Interviewer: A tyrosine on one helix marks the site on our target, a Rap1a immunity protein domain-containing protein from Sphingomonas. The binder is a nanobody, and numbering runs sequentially along each chain.

Target: MGAVVLTGGALLDDCRAKGSRRERCEAYVHGVIDATTTLAQSAGGNLLCIPTSATMDQIVGSVAGFIASAPAERHMTASSLSIYALQRAYPCPE

Starting nanobody: QVQLVESGGGLVQVGGSLRLSCVVSGSTSNILFFGWYRQAPGKRREMVADILTGELTFYAGSVKGRFTISRDNAKKTSYLQMNNVKPEDTGVYYCRLVAVASYWGQGTQVTVSS

Folding the sequences together gives this model.
Amino acid sequence: MGAVVLTGGALLDDCRAKGSRRERCEAYVHGVIDATTTLAQSAGGNLLCIPTSATMDQIVGSVAGFIASAPAERHMTASSLSIYALQRAYPCPE
Amino acid sequence: QVQLVESGGGLVQVGGSLRLSCVVSGSTSNILFFGWYRQAPGKRREMVADILTGELTFYAGSVKGRFTISRDNAKKTSYLQMNNVKPEDTGVYYCRLVAVASYWGQGTQVTVSS
């Protein structure tokens, strides 16, 4: 039994689609945010600082835009690319 | 416990070069990316460069073409090569590691003199 790992390219395809595939993209990105927030807090820190005013469209836009701009890296895990994109878009204050 | 140690800072003349190093020690095997940030007196800490892979790099506009970030995964080390330095490059340079969380070094001072 092998692990299923979503690639950045596959996530980008979902994020560009409509309907249930777009909803899958949104749920994936939300899950990454929740998981990384939980893990960072357990390590005594924060990784992402997303303002309460940010919409899911804006958040997904940051992730999809980054992956689109990095075609050579689309084979990487969607989670790593999402984390990096979100870190660029929503850094925590110093 | 993860520790980041920057080195290579110091005094450098305008137009000169300097190479900063950041060595990661402690129990971490999965580094997503390294970053270098800097903070001048009275200013906010700002991103200078990030590296996700050896070819996937990002730079602040003010350093693009002059600075180069690199990483050596075997040594768990990131480098920031600073060329053609300007007075506005003066500040404390911090190494950043992103893995399960974000980790910071203590900083190394770079002072650009005329």

How do they meet?

Designer: Every structure and binding verdict here comes from computation, with no experiment behind it. That tyrosine, Y84, lies against the nanobody's F33, D50 and F58, and hydrogen-bonds to D50. The nanobody's CDR1 loop also reaches target I83 and Q87, CDR2 reaches F66 and E73, and CDR3 reaches A40 and Q87.

Interviewer: Take nanobody substitutions L32→M in CDR1, and V100→A and A101→I in CDR3. L32 rests on target I83, V100 grazes L39, A40 and L47, and A101 meets A40. True or false: this variant is predicted to bind less tightly than the start.

Designer: False; it is predicted to bind more tightly, and becomes the running best. M32 keeps target I83, A100 settles on L39, and I101 spans A40, A43 and G45. Isoleucine's wider nonpolar coverage may help, though the three substitutions share the credit.

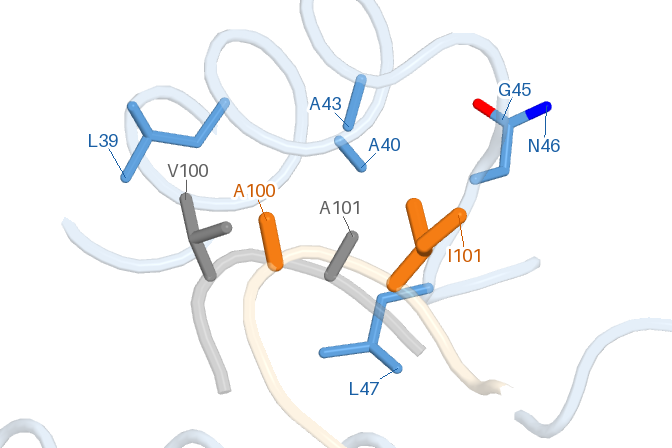
Nanobody A101→I and V100→A near target L39, A40, A43 and G45, with old side chains gray, new ones orange and target residues blue. Dashes in these pictures mark polar contacts in a single prediction; some don't hold up in repeat predictions, and the text doesn't count them.

Interviewer: Suppose M32→L, F33→G and L56→V are present. M32 touches target I83, F33 touches Y84 and Q87, and L56, in CDR2, touches E73 and M76. Is this a poorer binder?

Designer: Yes, a far poorer one in the prediction, with no reliable placement on the target. Losing the aromatic ring against Y84 is a plausible cause, but it isn't isolated.

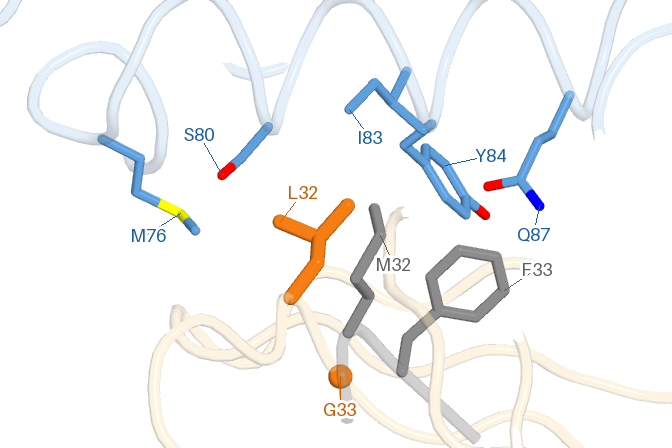
M32→L and F33→G beside target I83, Y84 and Q87.

Interviewer: How would M32→S with D50→S change the interaction? M32 sits on target I83, and D50 supplies CDR2's hydrogen bond to Y84.

Designer: It is expected to weaken greatly, and no dependable complex emerges. Serine may be too short to preserve either contact.

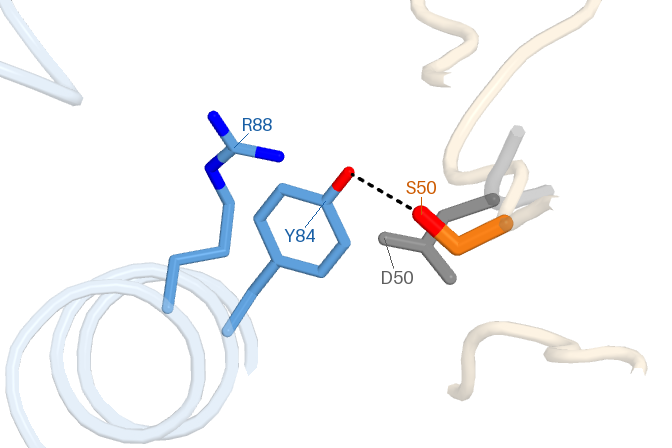
D50→S near target Y84 and R88.

Interviewer: L56 contacts target E73 and M76, while V98, in CDR3, contacts L47. L56→V with V98→I: keep or toss?

Designer: Either; predicted binding is about equal, so the running best stays. V56 retains both partners, I98 adds target Q87, and nanobody F58 picks up E73. Extra contacts need not bring a gain.

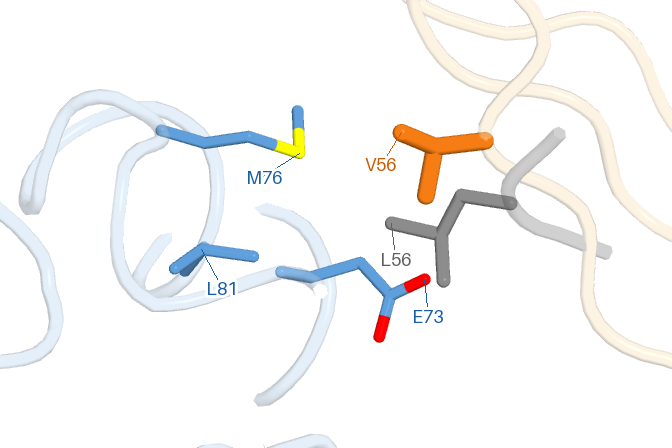
L56→V beside target E73, M76 and L81.

Interviewer: Is binding worse or better with D50→T and A100→L? D50 bonds to target Y84, and A100 lies against L39.

Designer: Far worse, as modelled, with no trustworthy pose. Threonine may lose the hydrogen bond, or leucine may crowd the target helix around L39.

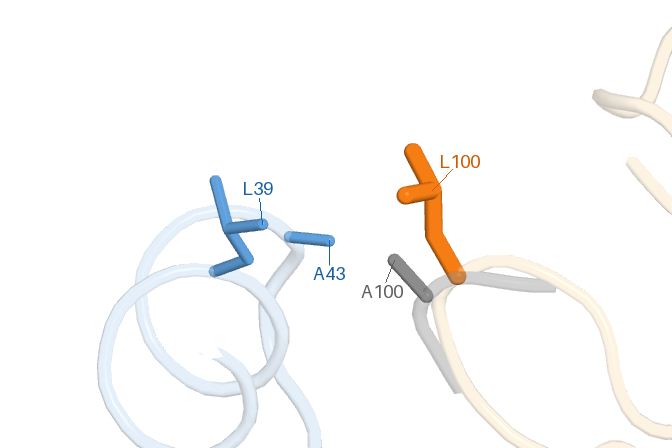
A100→L near target L39 and A43.

Interviewer: F33 leans on target Y84 and Q87. True or false: the F33→W variant binds less tightly than the running best.

Designer: False; computed binding is tighter, and this becomes the running best. W33 keeps both contacts and adds target I83. This substitution stands alone, so it earns the credit, probably because the larger ring covers more of the helix.

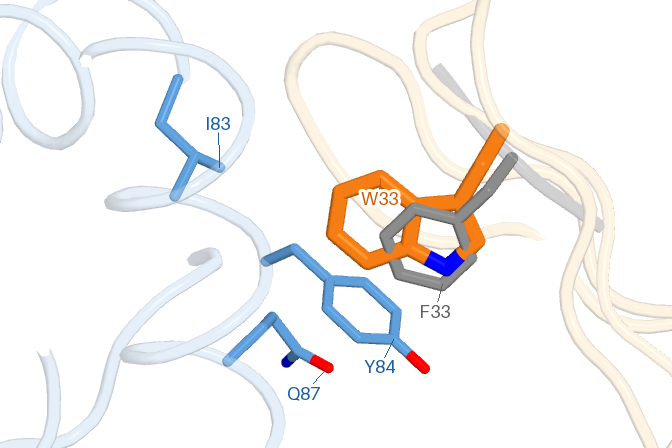
F33→W beside target I83, Y84 and Q87.

Interviewer: Suppose G54→T is present, at a CDR2 position with no consistent target contact. Does the binder become poorer?

Designer: No, it is predicted to be about as good, so glycine stays. T54 reaches target M76, apparently too peripheral a contact to matter.

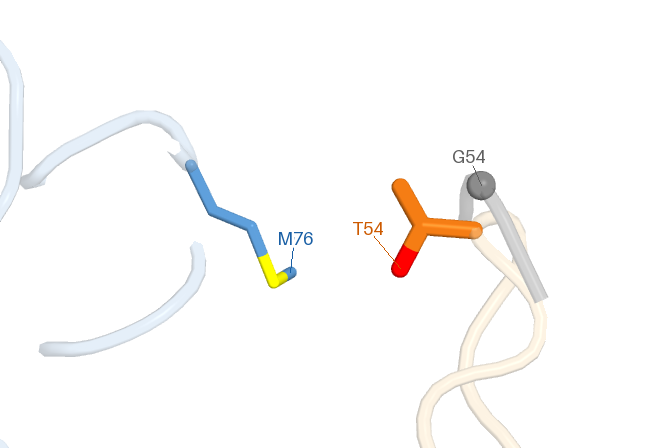
G54→T near target M76.

Interviewer: R96, in CDR3, hydrogen-bonds to target Q87. How would R96→H change the interaction?

Designer: It likely wouldn't, by the prediction, and arginine stays. H96 only brushes Q87, and nanobody A100 loses target L39, which suggests that neither contact is essential.

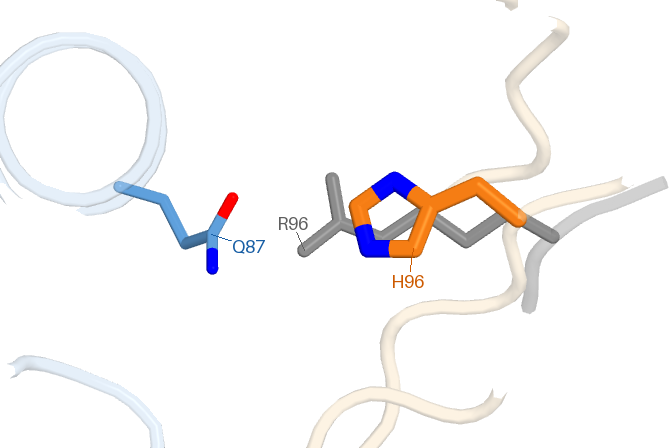
R96→H beside target Q87.

Interviewer: T28, in CDR1, has no lasting target contact, and L56 rests on target E73 and M76. T28→V with L56→S: keep or toss?

Designer: Keep; predicted binding improves greatly, making this the running best. V28 still has no regular partner, and S56 retains only E73, so the contacts don't explain the gain. A small polar residue may suit the charged glutamate better, or valine may influence the shape of CDR1.

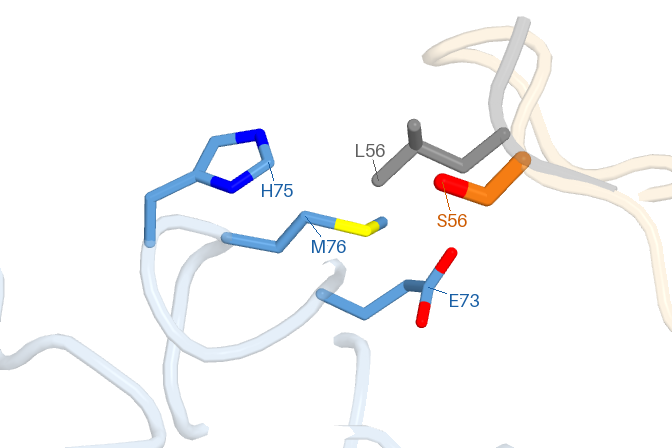
L56→S near target E73, H75 and M76.

Interviewer: Is binding worse or better with R96→N and S102→Q? R96 bonds to target Q87, and S102, also in CDR3, skims L47.

Designer: Neither; it is modelled as about unchanged, and the pair isn't carried forward. N96 loses the bond, while Q102 skims L47 and Q87. Target R88 gains a hydrogen bond from nanobody Y37 and a salt bridge with D50, possibly compensating.

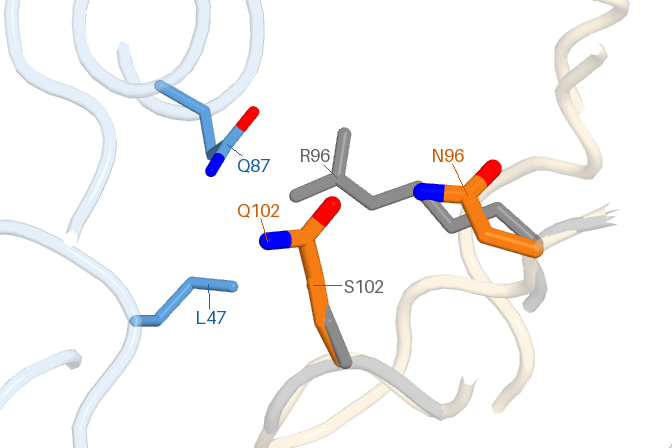
S102→Q and R96→N beside target L47 and Q87.

Interviewer: L52, in CDR2, nestles against target M76 and Y84, and V98 against L47. True or false: the variant with L52→R and V98→D binds less tightly than the running best.

Designer: True, far less tightly in the prediction, and its placement is uncertain. Both substitutions put charge against largely nonpolar surfaces, where shedding water is probably costly.

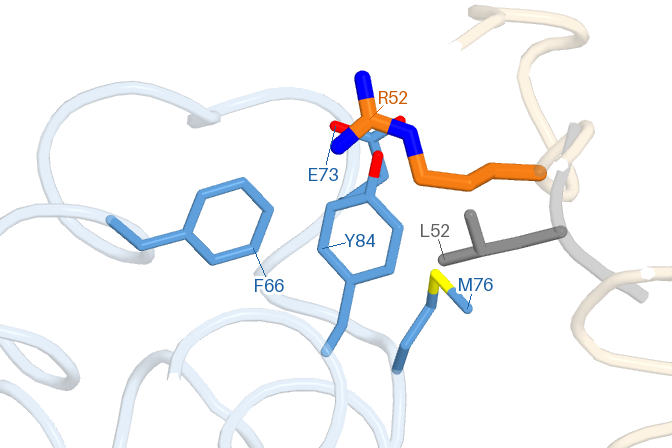
L52→R near target F66, E73, M76 and Y84.

Interviewer: Suppose S56→G is present, removing the side chain next to target E73. Is the binder poorer?

Designer: No, about as good by computation, and serine stays. G56 makes only glancing contact with E73 and M76, so the serine hydroxyl seems dispensable.

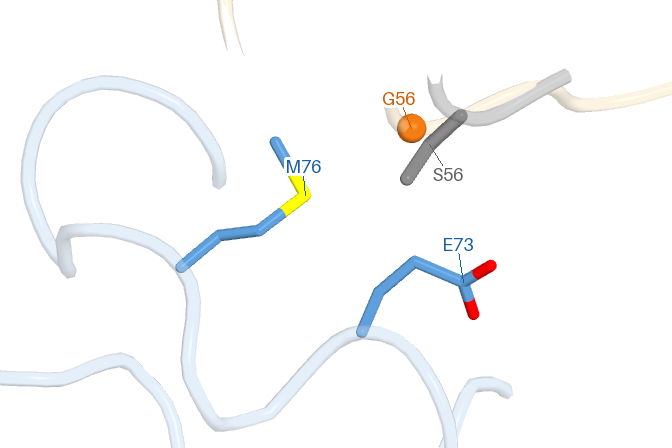
S56→G beside target E73 and M76.

Interviewer: How would R96→K, V98→Y and S102→T change the interaction? R96 bonds to target Q87, V98 presses on L47, and S102 grazes it.

Designer: They are predicted to weaken it sharply, and the nanobody shifts. Y98 moves to target I83, K96 grazes Q87, and T102 grazes L47 and Q87. CDR2 gains contacts, but nanobody M32, W33 and framework M47 lose target I83, Q87 and R88, respectively. Tyrosine may be too bulky for valine's place, though it isn't isolated.

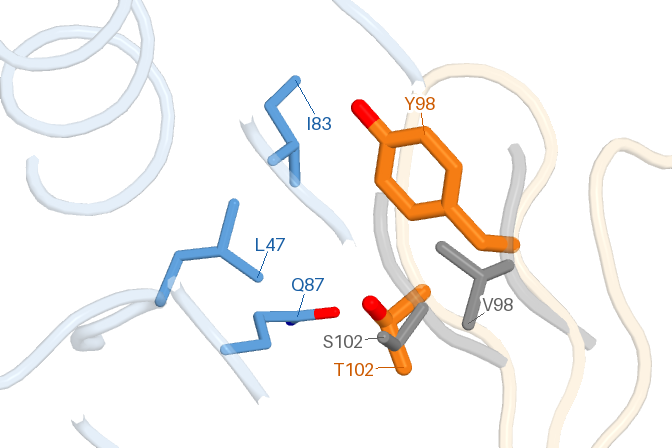
V98→Y and S102→T near target L47, I83 and Q87, with the old binder overlaid on the new pose.

Interviewer: F34, in CDR1, and G54 lack stable target contacts, and S102 brushes target L47. F34→M, G54→T and S102→Q: keep or toss?

Designer: Either; computed binding hardly moves, so the running best stands. M34 finds no steady partner, T54 meets target M76, and Q102 brushes L47, Q87 and C92. These look like edge contacts of little value.

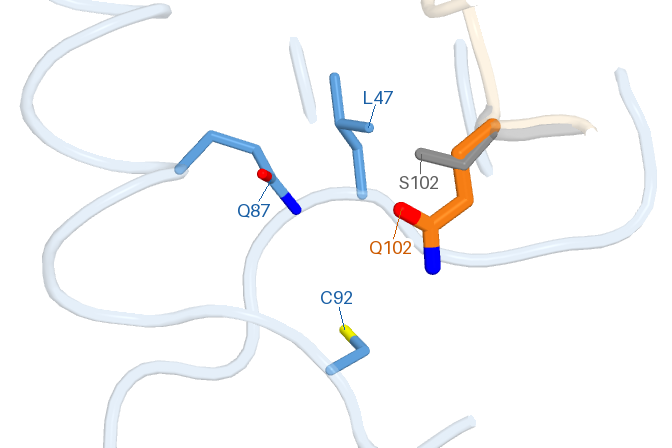
S102→Q beside target L47, Q87 and C92.

Interviewer: Is binding worse or better with L52→I, A99→I and I101→V? L52 touches target M76 and Y84, A99 in CDR3 skims L47, and I101 covers A40, A43 and G45.

Designer: Far worse in the prediction, with no convincing arrangement to inspect. All three remain nonpolar, so shape is the likely problem: altered branching at 52, added bulk at 99 or shorter reach at 101.

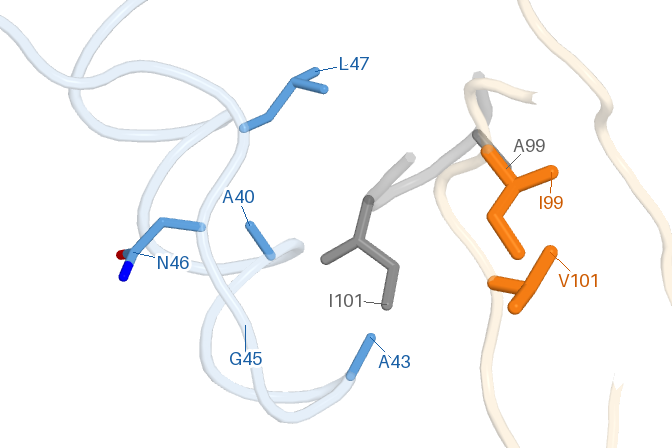
I101→V and A99→I near target A40, A43, G45 and L47, with the variant overlaid on the earlier pose.

Interviewer: Back to R96 and its bond to target Q87. True or false: the R96→G variant binds less tightly than the running best.

Designer: True, predicted binding is weaker. G96 has no stable target contact, though nanobody D50 gains a salt bridge with target R88. Since histidine also loses the Q87 bond without penalty, glycine's flexibility may be the trouble, loosening the base of CDR3.

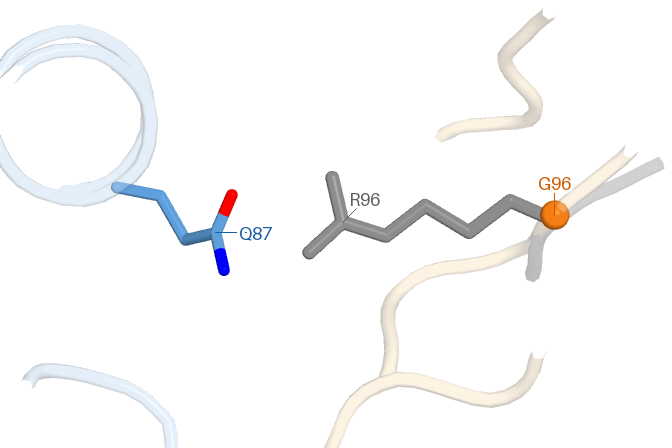
R96→G near target Q87.

Interviewer: Suppose R96→N alone replaces that partner of target Q87. Is this a poorer binder?

Designer: No, it is expected to be about as good, and arginine stays. As with glycine, the bond disappears and nanobody D50 pairs with target R88. The contacts don't separate the two outcomes, but having a side chain here may support the loop.

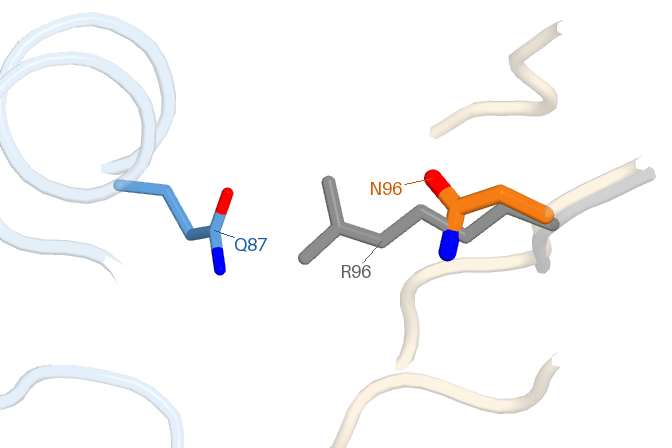
R96→N beside target Q87.

Interviewer: W33 covers target I83, Y84 and Q87. How would W33→Y change the interaction?

Designer: It would weaken it, as modelled. Y33 keeps Y84 and hydrogen-bonds to Q87, but loses I83. Phenylalanine misses I83 too, so broad coverage seems worth more than the added bond.

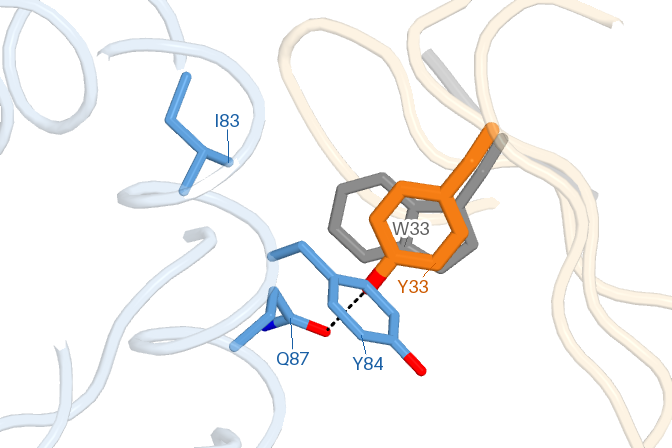
W33→Y near target I83, Y84 and Q87.

Interviewer: Which design is best overall?

Designer: The one carrying T28→V, L32→M, F33→W, L56→S, V100→A and A101→I. It is predicted to bind far better than the start, with a confidently modelled interface.

Its sequence: QVQLVESGGGLVQVGGSLRLSCVVSGSVSNIMWFGWYRQAPGKRREMVADILTGESTFYAGSVKGRFTISRDNAKKTSYLQMNNVKPEDTGVYYCRLVAAISYWGQGTQVTVSS

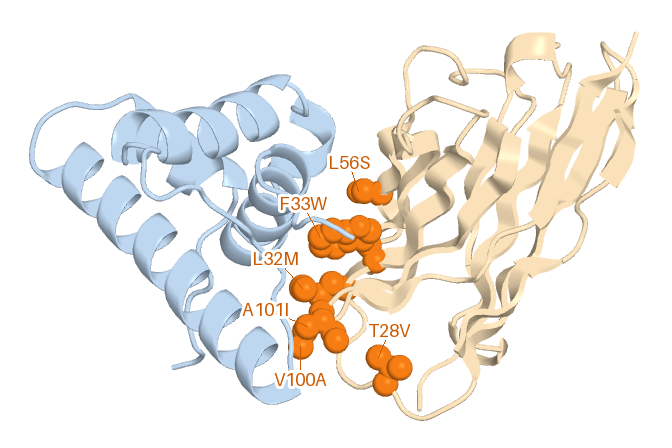
The whole final complex, with the target pale blue, the binder pale orange and side chains that differ from the start as orange spheres.

Interviewer: What does this target want from a binder?

Designer: The predictions favor surrounding target Y84 with the nanobody's W33, D50, L52 and F58. Tryptophan at 33 has the cleanest evidence, beating both smaller aromatics. Aspartate at 50 supplies a hydrogen bond and leucine at 52 a nonpolar fit, although their replacements always come with other substitutions, and F58 is never varied.

Around that core, they favor nonpolar side chains of fitting size: M32 on target I83, V98 on L47, a small A100 on L39, and I101 across A40, A43 and G45. Nanobody position 56 does well with serine or glycine, alongside valine at 28. Position 96 accepts arginine, histidine or asparagine, but glycine there is best avoided.

The predictions also disfavor combinations that strip the ring from 33, replace D50, put charge at 52 and 98, or add much bulk at 98 through 100. Extra contacts from 54 and 102 bring no expected gain.